Mutations in an antibody Fv against a BamD-like protein

The target is the outer membrane lipoprotein BamD-like domain-containing protein from Aquificota.

Target sequence: MVNRRFLWGAIVFLLLGCTYGGGSMKVNVFNPAAPLYDEGTDAYNSGDYSRAITAFSDIVSYYPNNGLADEATFMLAQSHEKTGDYLDALRYYKLFVSRYPNHKWAPLANKKIQALSKKIEEGQNGGSGSGQGK

Starting Fv, numbered sequentially along each chain: VH: QVQLQESGPGLVAPSQSLSITCTVSGFSLTEHYVNWVRQPPGKGLEWLGMIRISGRTSYNSALKSRLSISKDNSKSQVFLKMNSLHTDDTARYYCARASFDVLDYWGQGTTLTVSS VL: DIVLTQSPASLSASVGETVTITCRASGNIEDELAWYQQKQGKSPQLLVYYADYLDDGVPSRFSGSGSGTQYSLKINSLQPDDFGSYYCQHSKKLPWTFGGGTKLEIK

All structures and effects here come from a predictive model, not from measurement, and real binding may differ.

The first mutant, VH Arg56→Lys in CDR-H2, leaves predicted affinity about level. Either side chain forms a salt bridge with target Asp42, which suggests that charge matters more here than shape. The starting Fv remains the reference, the best design so far, on which each mutant is built.

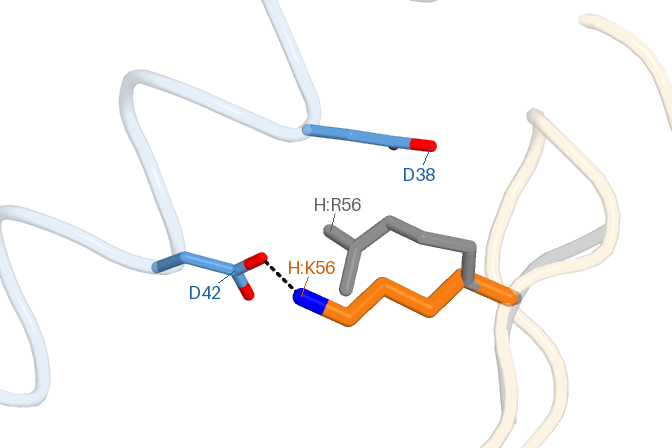
VH Arg56→Lys beside target Asp38 and Asp42, with the old side chain gray, the new one orange and target residues blue. The close-ups each come from a single predicted structure, whose polar contacts are dashed; some don't hold up in repeat predictions, and the text doesn't count them.

When VH Glu31→Arg in CDR-H1 is paired with VL Leu94→Ser in CDR-L3, predicted affinity falls sharply. The arginine keeps the contact with target Gly67, hydrogen-bonds to its backbone and forms a salt bridge with target Asp70. The serine grazes target Asn45, whereas the leucine had no lasting contact. These apparent gains do not explain the loss.

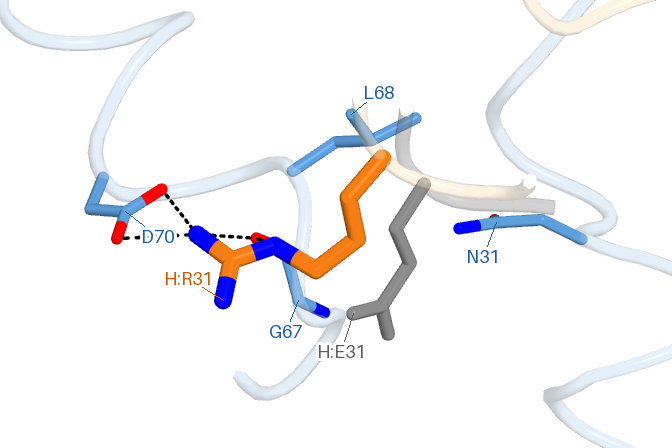
VH Glu31→Arg near target Gly67, Leu68 and Asp70.

With VH Phe100→Leu in CDR-H3 and VL Tyr53→Asn in CDR-L2, predicted affinity rises. The phenylalanine lay against target Thr41, Tyr44 and Met75; the leucine nestles among target Glu71, Phe74, Met75 and Trp105, though without the former backbone hydrogen bond to Glu71. The asparagine stays against target Leu108 and hydrogen-bonds to target Lys111, as the backbone of VL Asp52 now does too. Better nonpolar fit, the new polar bonds or both may be responsible. Both mutations enter the reference.

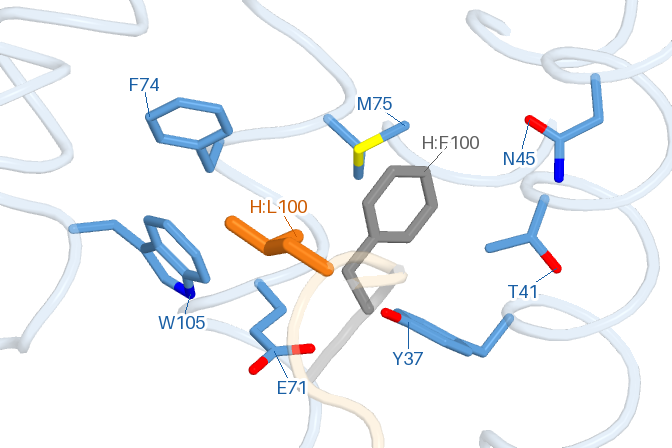
VH Phe100→Leu among target Thr41, Glu71, Phe74, Met75 and Trp105.

VH Leu100→Asn lowers predicted affinity. Asparagine still meets target Glu71 and Met75 but loses Phe74 and Trp105, and VH Tyr33 no longer rests against target Asp38. A polar amide, although close to leucine in size, is probably a poor partner for these aromatic rings.

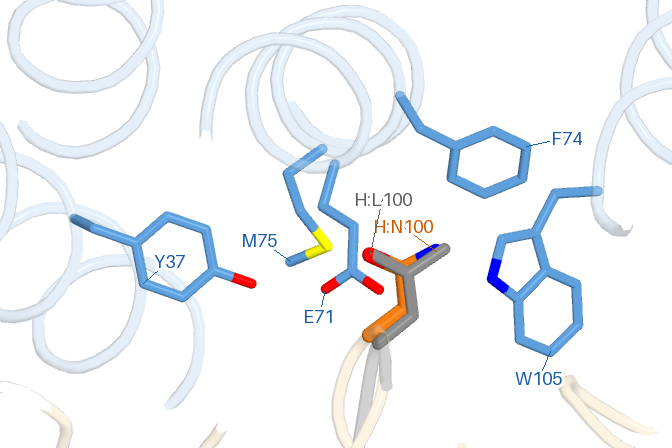
VH Leu100→Asn with target Glu71, Phe74, Met75 and Trp105.

Combining VH Asp104→His in CDR-H3 with VL Asn53→Ser brings a large fall in predicted affinity. Histidine touches target Lys104 and Trp105 but gives up the salt bridge to that lysine. The shorter serine only brushes target Leu108 and Lys111, and the hydrogen bonds from VL positions 52 and 53 to Lys111 disappear. Weaker pairing with both lysines is a plausible cause, though the two mutations cannot be separated.

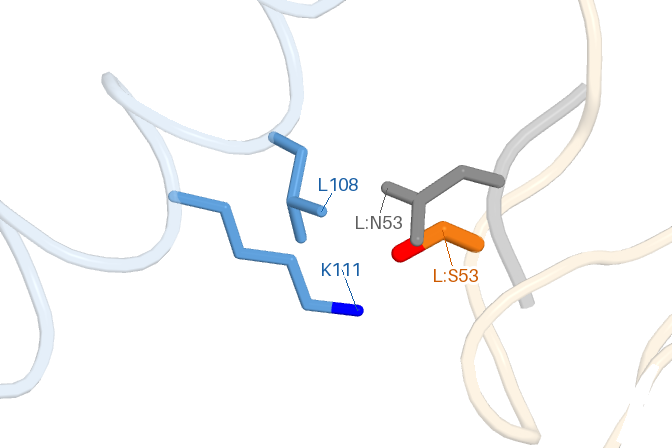
VL Asn53→Ser beside target Leu108 and Lys111.

With VH Arg56→Glu, predicted affinity falls. The salt bridge to target Asp42 is gone, the glutamate finds no stable partner, and VH Tyr33 loses its packing against target Asp38. Since lysine is tolerated here, this acidic stretch of helix appears to want a positive charge opposite it.

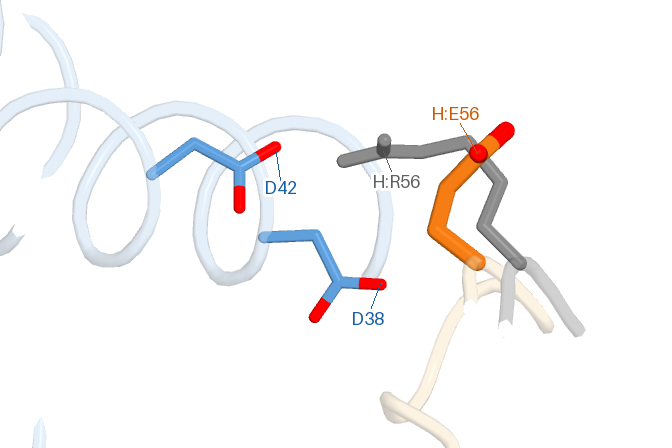
VH Arg56→Glu near target Asp38 and Asp42.

The next mutant carries VH Glu31→Ser and, in CDR-H3, VH Val102→Phe, and its predicted affinity falls steeply. Serine trades the contact with target Gly67 for a glancing one with Leu68. Valine lay against target Trp105, but phenylalanine makes no persistent contact, perhaps because its ring does not fit. Either loss could matter, and added contact between VL Glu30 and target Lys82 does not compensate.

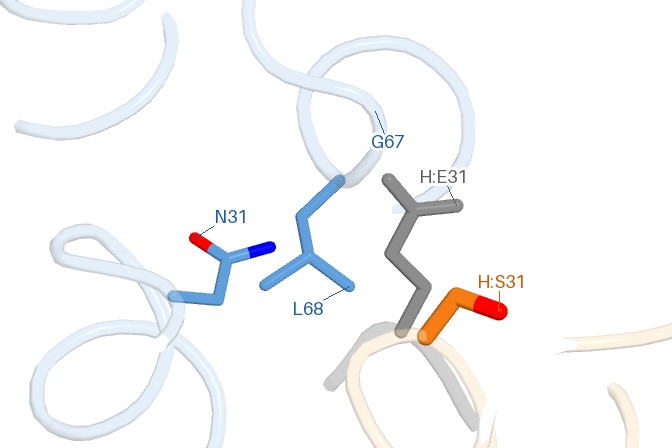
VH Glu31→Ser with target Asn31, Gly67 and Leu68.

VH Thr30→Tyr in CDR-H1 causes predicted affinity to fall. Threonine lay along target Asn28, Val29 and Phe30. Tyrosine keeps only Val29 of these, bonding to its backbone, while the main-chain hydrogen bond to target Asn31 survives. Framework residue VH Asn73 loses its own hold on Val29, so the large ring seems to displace a neighbor's interactions.

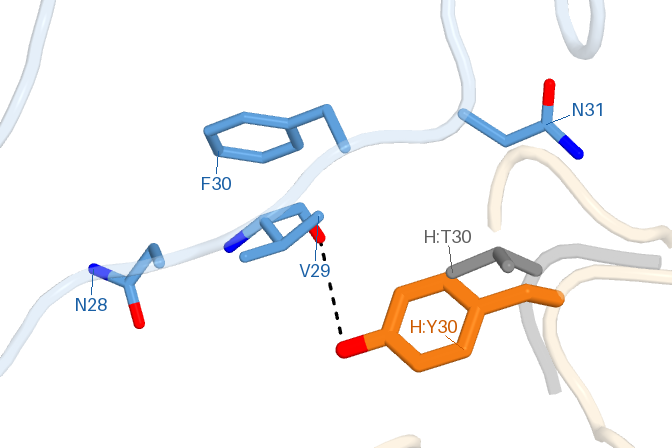
VH Thr30→Tyr alongside target Asn28, Val29, Phe30 and Asn31.

After VL Tyr50→Lys in CDR-L2, predicted affinity is essentially unchanged. Tyrosine leaned on target Leu108, while lysine only skims Gln78 and Leu108. Elsewhere, VL Lys92 no longer sits near the like charge of target Lys82. These effects may cancel, or both may be minor. The reference keeps its tyrosine.

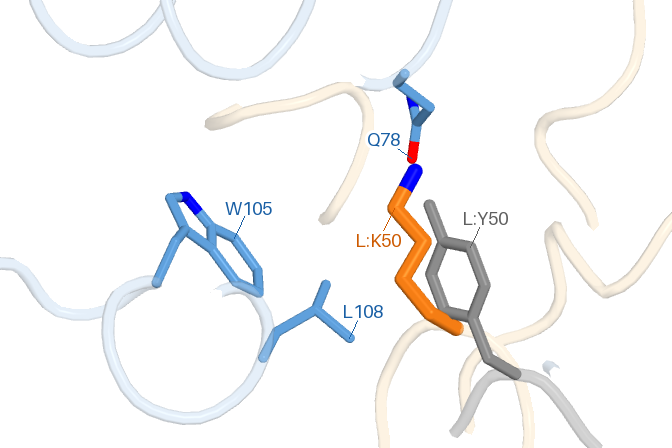
VL Tyr50→Lys near target Gln78, Trp105 and Leu108.

VH Ile53→Leu in CDR-H2 raises predicted affinity. Leucine retains target Ala34, Tyr37 and Leu68, and adds both packing and a backbone hydrogen bond with target Asp38. Nearby, VH Thr30 settles against target Asn31 and VH Glu31 against target Leu68. Moving the side-chain branch farther from the backbone probably lets the loop sit more snugly on the helix. This mutant becomes the reference.

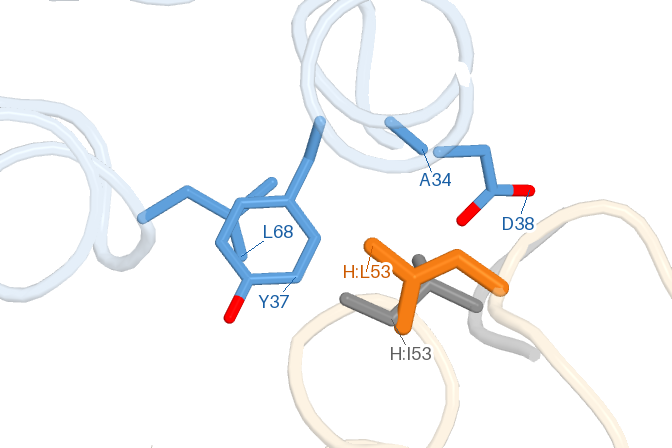
VH Ile53→Leu among target Ala34, Tyr37, Asp38 and Leu68.

Together, VH Tyr33→Phe in CDR-H1 and VH Leu100→Ile make little difference to predicted affinity. Lacking the hydroxyl, phenylalanine loses the hydrogen bond to target Asp38 and lies against Tyr37 and Thr41. Isoleucine keeps leucine's partners and adds a backbone hydrogen bond to target Glu71. Target Lys104 loses its salt bridge with VH Asp104 but gains contact with VH Ser99 and VL Tyr49. Gains and losses may balance, and neither mutation is kept.

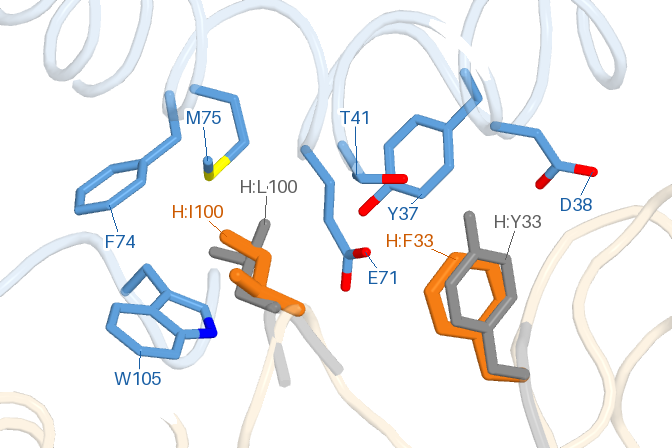
VH Leu100→Ile and VH Tyr33→Phe with target Tyr37, Asp38, Glu71, Phe74 and Trp105.

With VH Glu31→Val, predicted affinity holds steady and the reference stands. Valine covers target Gly67 and Leu68 as glutamate did, so a negative charge seems unnecessary here. Hydrogen bonds appear from VH Thr30 to the backbone of target Val27 and from the VH Leu100 backbone to target Glu71, while VH Asp104 loses its salt bridge.

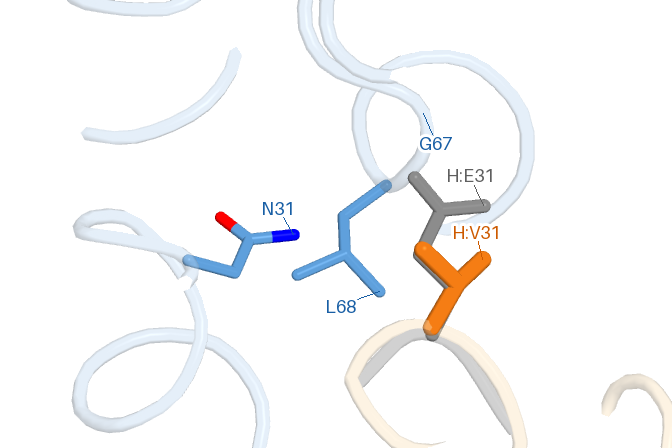
VH Glu31→Val beside target Asn31, Gly67 and Leu68.

Pairing VH Tyr33→Phe with the framework mutation VL Tyr49→Trp lowers predicted affinity. Phenylalanine again keeps target Tyr37 and exchanges Asp38 for Thr41. Tryptophan stays against target Trp105 and Leu108 but lacks tyrosine's hydrogen bond to the backbone of target Lys104. Both sites remain aromatic, which points to the missing hydroxyl bonds without showing which matters more.

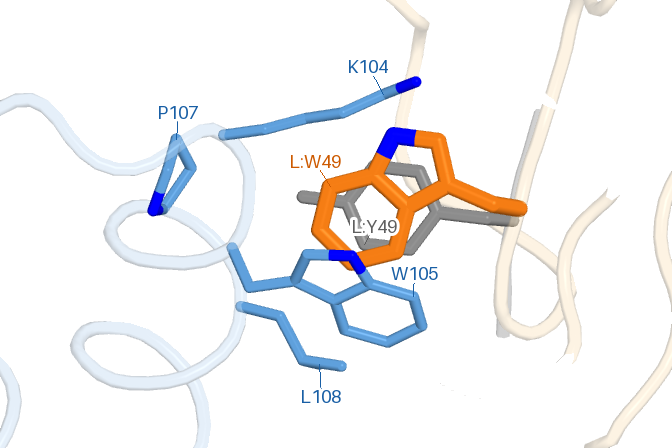
VL Tyr49→Trp near target Lys104, Trp105, Pro107 and Leu108.

For VH Tyr33→Asn alone, predicted affinity falls. The small side chain loses tyrosine's contacts with target Tyr37 and Asp38, and VH Thr30 and VH Leu53 also shed contacts. VH Arg52 makes new bonds to target Asp38 and Thr41, but these apparently cannot replace the ring and its hydroxyl.

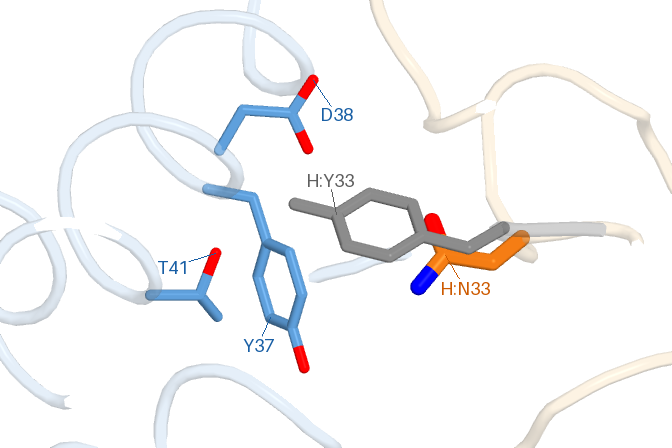
VH Tyr33→Asn with target Tyr37, Asp38 and Thr41.

VL Tyr50→Met leaves predicted affinity much as it was and is not retained. The flexible, nonpolar methionine keeps target Leu108 and also reaches Trp105. With lysine tolerated as well, this position appears undemanding.

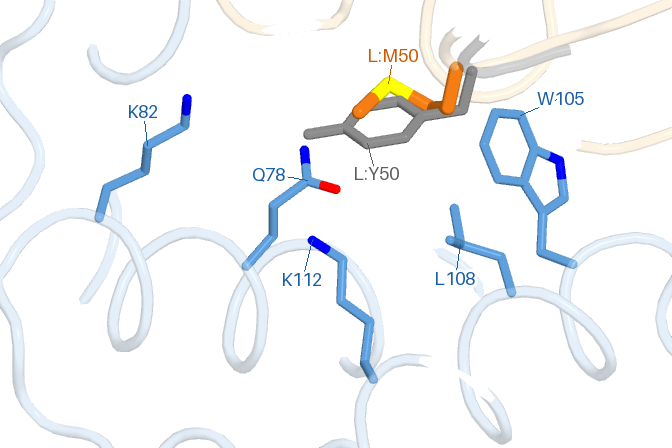
VL Tyr50→Met among target Gln78, Trp105 and Leu108.

In CDR-L3, VL Lys92→Tyr produces no clear shift in predicted affinity. It removes a positive charge close to target Lys82, and the tyrosine makes only slight contact with target Asn45. Any repulsion between the lysines is probably weak, and the reference is unchanged.

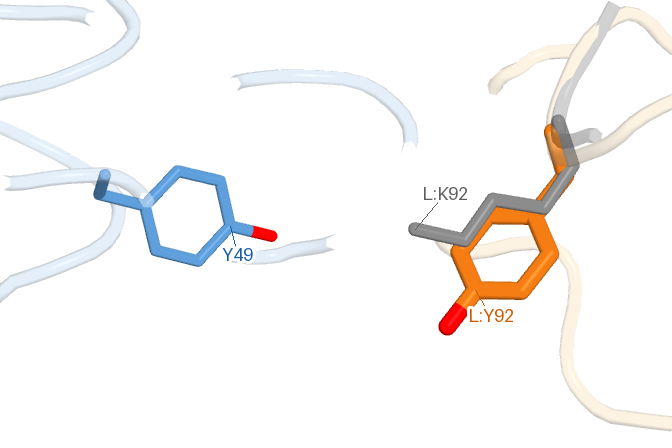
VL Lys92→Tyr shown with target Tyr49.

When VH Tyr33→Gln accompanies VH Leu100→Phe, predicted affinity falls. Glutamine gives up target Tyr37 and Asp38 and scarcely reaches Thr41. Phenylalanine keeps target Met75 and Trp105 but swaps Glu71 and Phe74 for Thr41 and Tyr44. VH Thr30 and VH Leu53 lose contacts, much as with asparagine at VH position 33, although either mutation could contribute here.

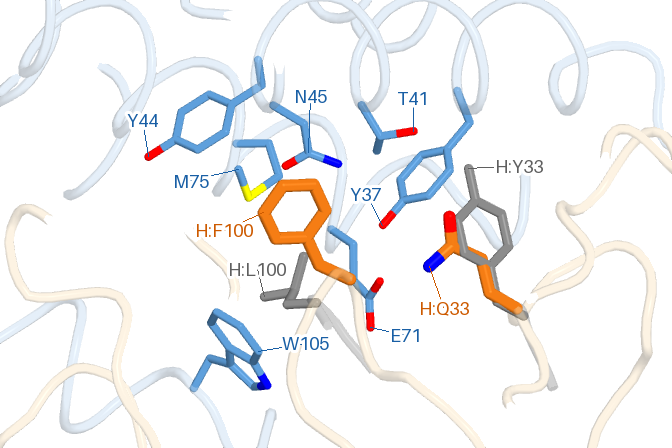
VH Leu100→Phe and VH Tyr33→Gln with target Tyr37, Thr41, Tyr44, Met75 and Trp105.

The best design overall carries VH Ile53→Leu, VH Phe100→Leu and VL Tyr53→Asn. Its predicted affinity is far above that of the starting Fv, and its interface is modelled with confidence.

Final Fv: VH: QVQLQESGPGLVAPSQSLSITCTVSGFSLTEHYVNWVRQPPGKGLEWLGMIRLSGRTSYNSALKSRLSISKDNSKSQVFLKMNSLHTDDTARYYCARASLDVLDYWGQGTTLTVSS VL: DIVLTQSPASLSASVGETVTITCRASGNIEDELAWYQQKQGKSPQLLVYYADNLDDGVPSRFSGSGSGTQYSLKINSLQPDDFGSYYCQHSKKLPWTFGGGTKLEIK

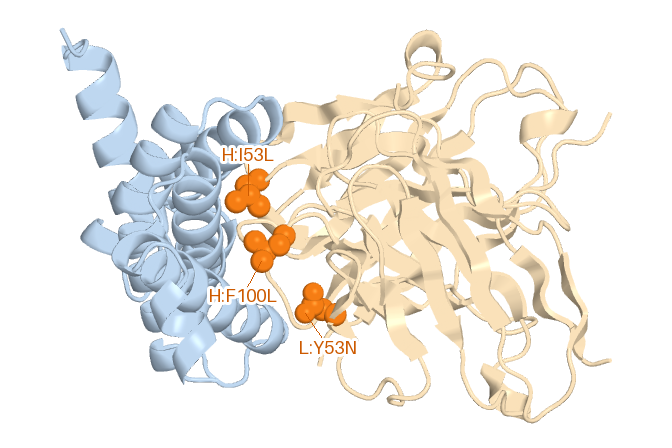
The final complex, with the target pale blue, the binder pale orange and side chains that differ from the start as orange spheres.

Against this target, the predictions favor medium-sized aliphatic side chains at two sites: VH Leu53 against target Ala34, Tyr37 and Leu68, and VH Leu100 against target Phe74, Met75 and Trp105. On the acidic helix, they favor VH Tyr33 bonded to target Asp38 and arginine or lysine at VH position 56 opposite target Asp42. Target Lys104 and Lys111 appear to prefer acidic or hydrogen-bonding partners such as VH Asp104, VL Tyr49 and VL Asn53, although that evidence comes from paired mutations.

VL positions 50 and 92 tolerate the replacements tried, and VH position 31 accepts valine. The predictions disfavor a negative charge at VH position 56, a small polar amide at VH position 33 or 100, and a bulky ring at VH position 30. Arginine or serine at VH position 31 and phenylalanine at VH position 102 also warrant caution, though none was tested alone.